# Reshaping a nanobody against a bacterial cyclase

Our target is a cyclase from the Terrabacteria group, or possibly one domain of it: MTFMLTRIQVGDYDAWKPMFDKDEPGARGSAKGYRILRSVDNPGEVTLLIEFASVDDAKVGRERLLASGVLDRFADKDLPKIVEEAEAHTY

Our starting nanobody, numbered sequentially along its chain: EVQLVESGGGLVQPGGSLRLSCAASGVTSRIFAGGWFRQAPGKGREFVATHLTELGADRTNYADSVKGRFTISRDNAGNSVYLQMNSLRAEDTAVYYCLFISYDPYDDNNVYLYWGQGTQVTVSS

Predicted starting complex, target first:
């Protein structure tokens, strides 16, 4: 599985979520799905895991996200990375 | 070393036009996006327009407040980005910053954002 991984301090999650849902950049246009992970100790910090079918699809999504400027408003963030699942296991 | 040279700002009356230019030099890898942001006094920096090259196709994006009035373009090499601003309004007054986004020349999992120094646009009678 291929993912675009992004960490953002969004502050107010409920205010941010509608912007994520709109996906005005079209960054998830070819995405297969996503998970939003919220920090337990800092609930305004989200980690986004957006699944794509390939590295190339993930790169297009990242290009759209970065070129749209929507991340510029967040000072505390990691720029998106393309990662692949090395292992998944259930205990 | 990467250098960005912005030009074309100035004072114009409402309804007038300006053309902003920004040229990047010293970038040794593919620039896949060029764009413009602006910051009015006392406000945060806001998105204006970008030109994105996707797998041999172009994609442009505009803020709603400028659609139909502003046009972004890039030269054939992609190292210069232009913003044609027509039907200017007082609320367009801001410092305009160009942006280029490129891949790392040796690791296309990394990207770099290059910001210009800003050019003042003032729309006033």
């Amino acid at each position: 599985m291929t993912f675009m991984l992004t960490r953002i301090q969004v502050g107010d999650y409920d205010a941010w979520k509608p912007m994520f849902d709109k996906d005005e950049p079209g960054a998830r246009g070819s995405a297969k799905g996503y998970r939003i992970l919220r920090s337990v100790d800092n609930p305004g910090e989200v980690t986004l895991l957006i699944e794509f079918a390939s590295v190339d699809d993930a790169k297009v999504g990242r290009e759209r996200l970065l070129a749209s400027g929507v991340l510029d408003r967040f000072a505390d963030k990691d720029l998106p990375k393309i990662v692949e699942e090395a292992e998944a296991h259930t205990y | 070393e990467v250098q960005l040279v912005e030009s074309g700002g100035g004072l114009v009356q409402p309804g007038g036009s300006l053309r902003l230019s920004c040229a990047a030099s010293g970038v040794t890898s593919r620039i896949f996006a060029g764009g413009w942001f602006r910051q009015a006094p006392g406000k945060g920096r806001e998105f204006v327009a970008t030109h994105l090259t996707e797998l041999g196709a172009d994609r442009t994006n505009y803020a709603d407040s400028v659609k139909g009035r502003f046009t972004i373009s890039r030269d054939n090499a992609g190292n210069s980005v232009y913003l044609q601003m027509n039907s200017l309004r007082a609320e367009d007054t801001a410092v305009y910053y160009c942006l280029f986004i490129s891949y790392d020349p040796y690791d296309d999992n990394n990207v770099y954002l290059y910001w210009g120094q800003g050019t003042q646009v003032t729309v006033s009678s």

Every structure here is computed, and whether a substitution helps, hurts or preserves binding is predicted rather than measured.

## 1. Glu54Asp, Arg59Val and Val111Ser

We evaluate Glu54Asp, Arg59Val and Val111Ser together, and the prediction is strongly unfavorable. In the parent, CDR2's Glu54 forms a salt bridge with target Arg64, Arg59 rests against that same arginine, and CDR3's Val111 touches target Leu66. All three side chains shrink, perhaps losing their reach, but the mutant cannot be placed reliably.

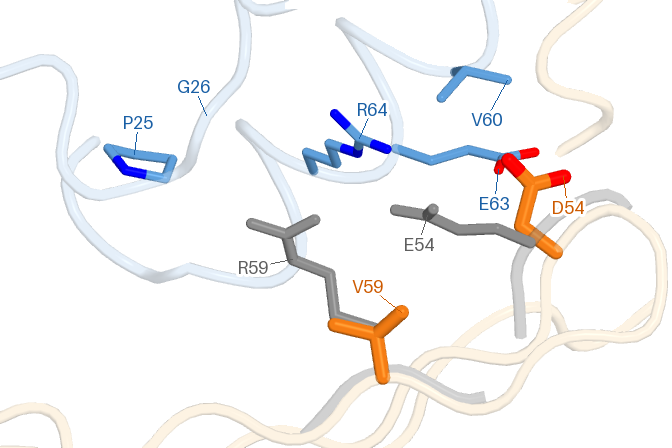
Arg59Val and Glu54Asp, laid onto the parent's pose near target Val60, Glu63 and Arg64, with old side chains gray, new ones orange and target residues blue. Throughout, dashed lines are the polar contacts of just the one model drawn; the text goes by what most predictions agree on, which may be fewer bonds.

## 2. Arg59Lys and Ile101Val

With Arg59Lys and Ile101Val, binding should weaken sharply. Both look conservative, yet no convincing complex emerges. Lysine keeps the positive charge that sat beside target Arg64, while valine trims a carbon from the CDR3 side chain that lay against target Leu66. Either could be responsible.

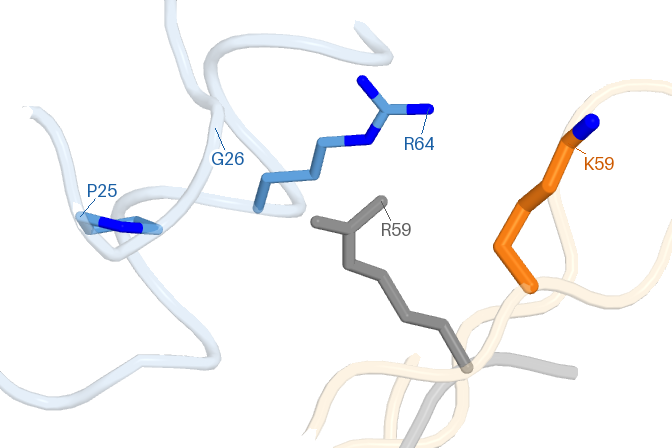
Arg59Lys, with target Pro25, Gly26 and Arg64.

## 3. Leu52Tyr and Ser102Ala

The predicted verdict on Leu52Tyr with Ser102Ala is greatly improved binding, so this becomes our parent. In CDR2, Leu52 touched Glu63, Arg64 and Ala67 on the target helix. Tyrosine keeps the last two, and its flat ring may suit that surface. Position 102 has no lasting contact either way, though we cannot rule out its contribution.

Elsewhere in the binder, Glu54 now touches target Val60, and Asn61 hydrogen-bonds to the backbone of target Ala67. Arg30 gives up its salt bridge to target Glu63, and Arg59 stops leaning on target Arg64.

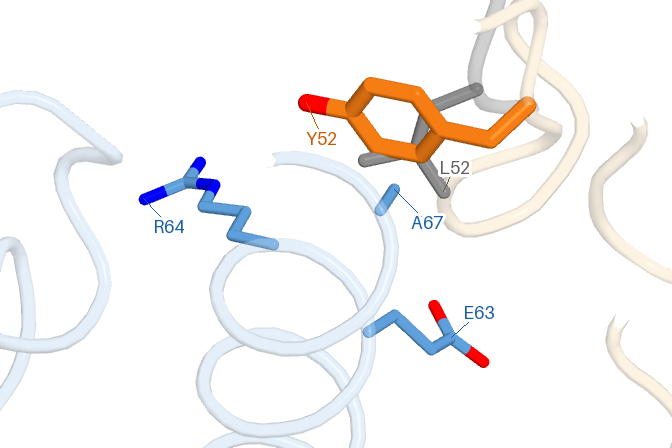
Leu52Tyr, with target Glu63, Arg64 and Ala67.

## 4. Phe32Tyr and Ile101Leu

In silico, the affinity of the Phe32Tyr, Ile101Leu mutant falls far below the parent's. CDR1's Phe32 lay against target Glu63, and Ile101 against target Leu66. We have only added a hydroxyl and moved a branch, yet the binding mode becomes uncertain. Perhaps the fit along this helix is tight.

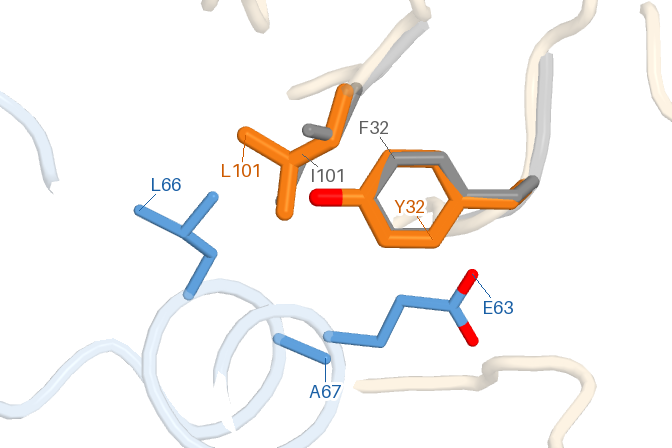
Ile101Leu and Phe32Tyr, with target Glu63, Leu66 and Ala67.

## 5. Asp108Asn and Leu113Asn

For Asp108Asn and Leu113Asn, both in CDR3, the computed call is strongly unfavorable. Asn108 keeps the backbone hydrogen bond to target Arg62 but loses the salt bridge to target Lys59. Asn113 still touches target Leu79, though a polar amide is probably a poor partner for leucine. The framework also loses contacts, from Phe37 to target Gly69 and from Trp115 to target Asp72.

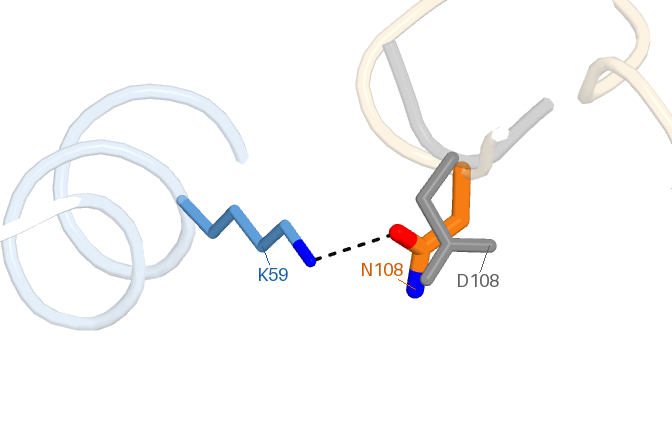
Asp108Asn, with target Lys59.

## 6. Asp108Ser and Asn110Pro

When we apply Asp108Ser and Asn110Pro, binding should strengthen, and we carry both forward. Serine replaces the salt bridge to target Lys59 with a hydrogen bond and keeps the backbone bond to target Arg62. So that salt bridge appears dispensable. Pro110 makes no persistent contact, but it may stiffen CDR3.

Around them, the binder's Phe32 gains target Leu66, Val111 gains target Arg62, and Asn109 gains target Lys81. Asn109 loses its backbone bond to Arg62, and Tyr103 packs less against target Glu63.

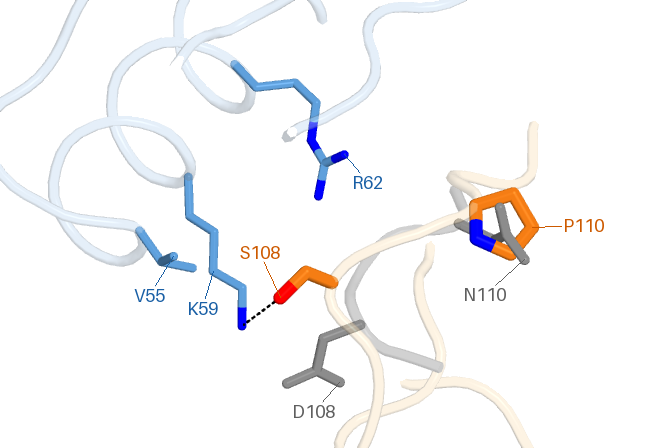
Asp108Ser and Asn110Pro, with target Val55, Lys59 and Arg62.

## 7. Phe32His and Ala33Trp

Our predicted verdict on Phe32His with Ala33Trp is much worse binding. Phe32 was covering target Glu63 and Leu66, while Ala33 had no stable contact. Histidine is more polar, and tryptophan may simply not fit next door. Without a dependable model of the complex, these remain guesses.

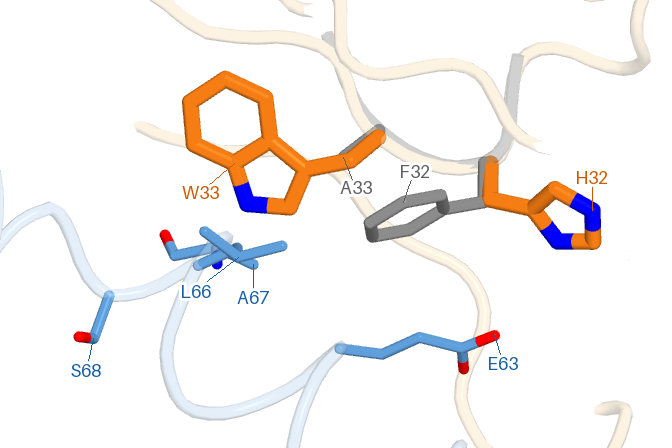
Phe32His and Ala33Trp, laid onto the parent's pose near target Glu63, Leu66, Ala67 and Ser68.

## 8. Phe32Asn and Asn109Trp

With Phe32Asn and Asn109Trp, computed affinity drops steeply. Look at what the parent's Asn109 does: it hydrogen-bonds to target Arg62, touches Lys81 and bonds to the backbone of Ile82 on a target strand. Tryptophan is unlikely to reproduce that, and we lose the ring at position 32 as well. No clear pose survives.

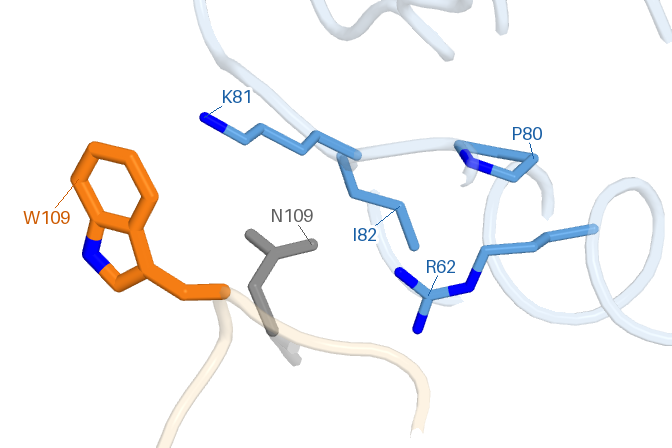
Asn109Trp, laid onto the parent's pose near target Arg62, Lys81 and Ile82.

## 9. Ile101Phe and Asn109Tyr

Next we assess Ile101Phe with Asn109Tyr, and the forecast is strongly unfavorable. One ring replaces the isoleucine against target Leu66, and another replaces the amide linking target Arg62 and Ile82. Crowding is plausible at either site, but the mutant's placement is too uncertain to tell.

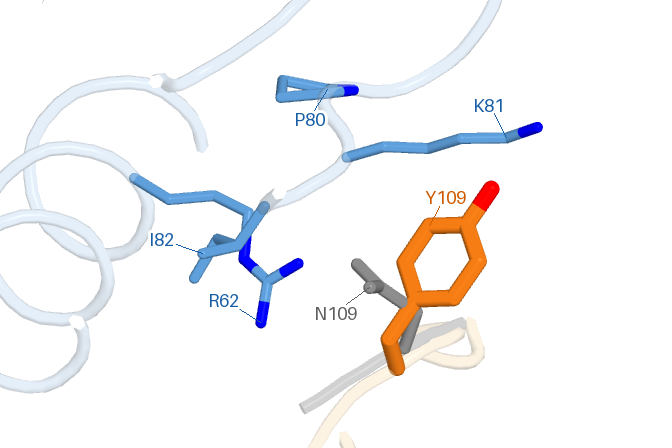
Asn109Tyr, laid onto the parent's pose near target Arg62, Lys81 and Ile82.

## 10. Tyr52Ser, Glu54Asp and Asn109His

Apply Tyr52Ser, Glu54Asp and Asn109His, and binding should weaken greatly. Serine removes the ring over target Ala67, and aspartate shortens the side chain that reached target Val60 and Arg64. Histidine can hydrogen-bond, but with a different geometry from asparagine. We get no trustworthy complex and cannot apportion the loss.

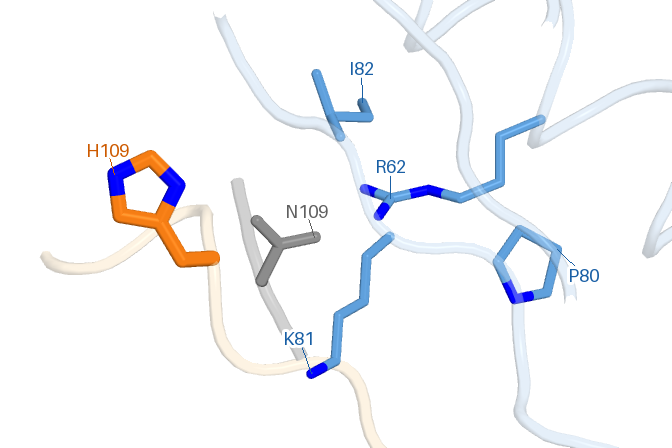
Asn109His, laid onto the parent's pose near target Arg62, Lys81 and Ile82.

## 11. Asn109Val and Val111Glu

For Asn109Val with Val111Glu, the modelled verdict is far weaker binding, again without a settled pose. Valine has no side-chain hydrogen bonds to offer at 109. Val111 lay against target Arg62 and Leu66, and although glutamate might pair with the arginine, its charge probably sits badly beside the leucine.

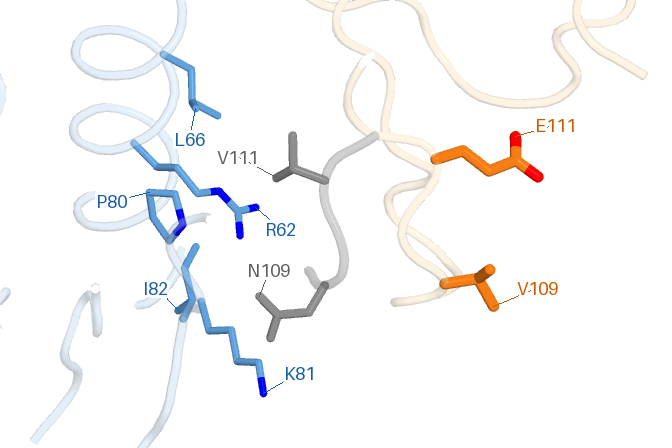
Asn109Val and Val111Glu, laid onto the parent's pose near target Arg62, Leu66, Lys81 and Ile82.

## 12. Tyr106Asp, Val111Ile and Leu113Met

In silico, Tyr106Asp, Val111Ile and Leu113Met improve affinity, giving us a new parent. Isoleucine keeps target Arg62 and Leu66 and, with one more carbon, reaches target Leu79. Met113 retains its own contact with that leucine, while position 106 has no regular partner before or after.

The binder's Tyr103 packs against target Glu63 again, and Asn109 against target Ile82, although Ser108 loses its bond to target Lys59. Fuller hydrophobic packing is an attractive explanation, but the three substitutions share the credit.

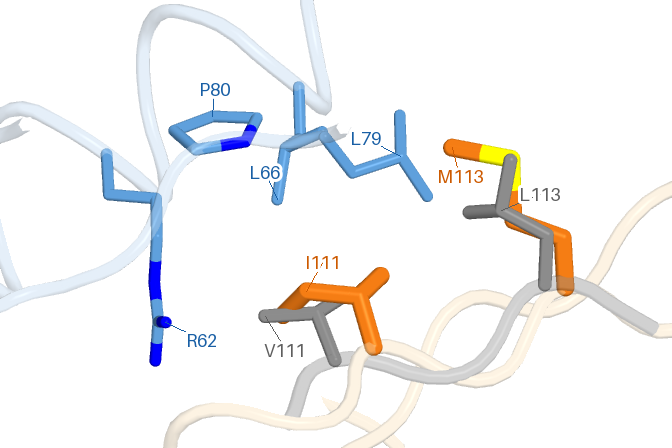
Val111Ile and Leu113Met, with target Arg62, Leu66 and Leu79.

## 13. Ala57Asp and Ser108Asp

The predicted call on Ala57Asp with Ser108Asp is strongly unfavorable. Position 57, in CDR2, stays without a firm contact. Asp108 restores the salt bridge to target Lys59 but loses the backbone bond to target Arg62. The whole nanobody shifts, breaking the framework salt bridge from Arg45 to target Asp72 and pulling Phe32 off target Glu63. Gaining one ion pair need not improve an interface.

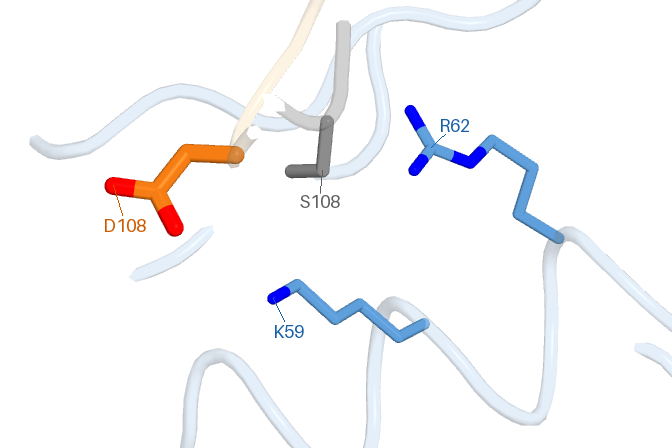
Ser108Asp, with target Lys59 and Arg62.

## 14. Pro105Leu and Ile111Met

With Pro105Leu and Ile111Met, we expect much weaker binding. Pro105 only grazed target Lys59, and leucine finds no lasting partner. Met111 keeps all three of isoleucine's contacts, so the local picture explains little. The pose moves, however, and Arg45 again parts from target Asp72. The proline may have been holding CDR3 in shape.

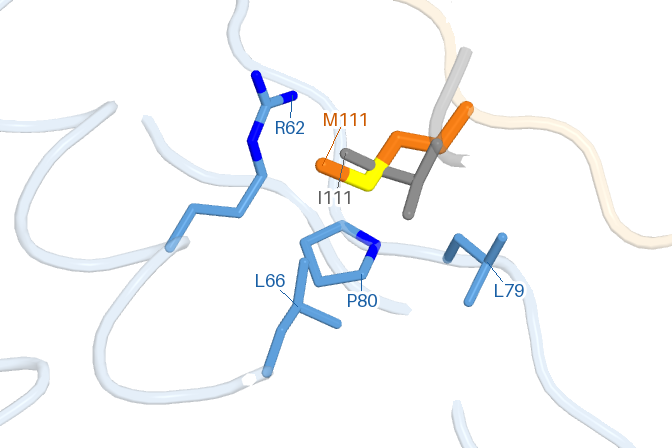
Ile111Met, with target Arg62, Leu66 and Leu79.

## 15. Glu54Asp and Ile111Val

Our computed verdict on Glu54Asp with Ile111Val is much worse binding. Each side chain loses just one carbon. Asp54 keeps the salt bridge to target Arg64 but no longer reaches target Val60, which the binder's Leu55 now touches. Val111 falls short of target Leu79, and Asn109 stops packing against target Ile82. Length seems to matter, at one position or both.

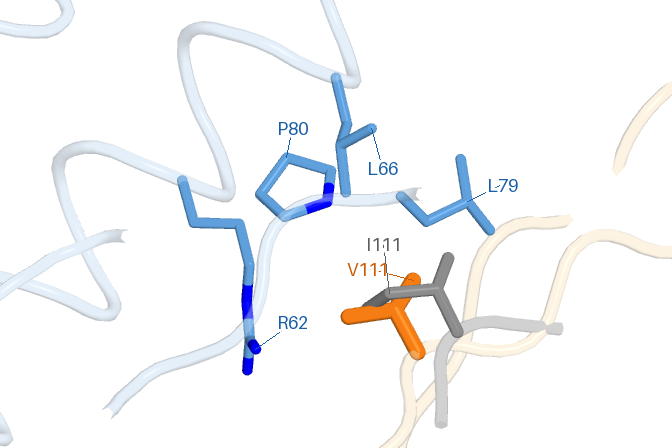
Ile111Val, with target Arg62, Leu66 and Leu79.

## 16. Phe32Thr and Ile111Gln

Modelled affinity for Phe32Thr with Ile111Gln declines sharply. The nanobody adopts a different pose, in which Thr32 holds neither target Glu63 nor Leu66, and Gln111 keeps only Leu66 of its three target partners. Both replacements are polar, so the likely cost is the hydrophobic cover around that leucine.

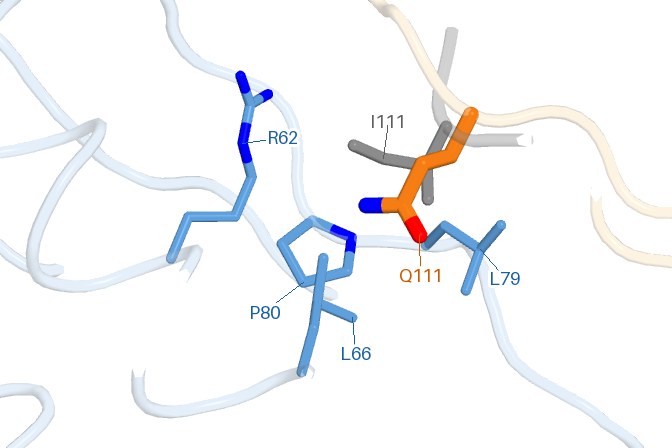
Ile111Gln, with target Arg62, Leu66 and Leu79.

## What this target wants

Our best design is mutant 12, carrying Leu52Tyr, Ser102Ala, Tyr106Asp, Asp108Ser, Asn110Pro, Val111Ile and Leu113Met. It is predicted to bind far better than the start, with a confidently modelled interface.

Here is its sequence: EVQLVESGGGLVQPGGSLRLSCAASGVTSRIFAGGWFRQAPGKGREFVATHYTELGADRTNYADSVKGRFTISRDNAGNSVYLQMNSLRAEDTAVYYCLFIAYDPDDSNPIYMYWGQGTQVTVSS

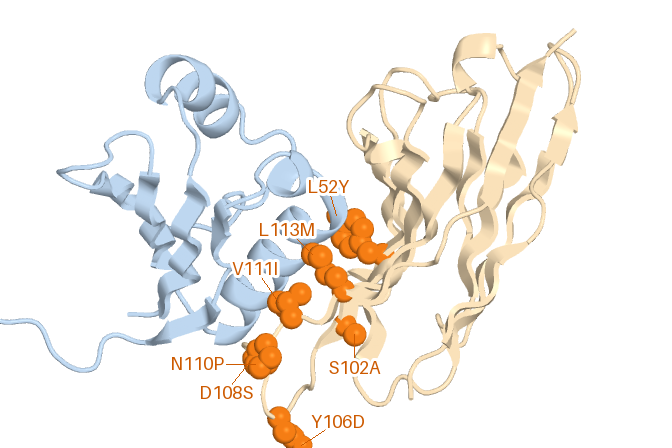
The final complex, with the target pale blue, the binder pale orange and side chains that differ from the start as orange spheres.

So what do the predictions favor? First, hydrophobic cover for target Leu66 and Leu79, supplied by the binder's Phe32, Ile101, Ile111 and Met113. Second, a ring at binder position 52 against target Arg64 and Ala67, with a glutamate at 54 long enough to reach both Arg64 and Val60.

Third, they favor well-placed polar groups. The binder's Thr50 and Asn61 bond to the backbone of target Ala67, Asn109 to that of Ile82, and Tyr103 to the Glu63 side chain. A small, neutral Ser108 sits by target Arg62, while framework Arg45 pairs with target Asp72.

The predictions discourage polar residues in the hydrophobic patch, shorter side chains at 54 and 111, replacing Phe32, Ile101 or Asn109, and chasing a salt bridge to target Lys59. Since every mutant combines substitutions, these preferences are inferences from combinations, with no single position tested alone.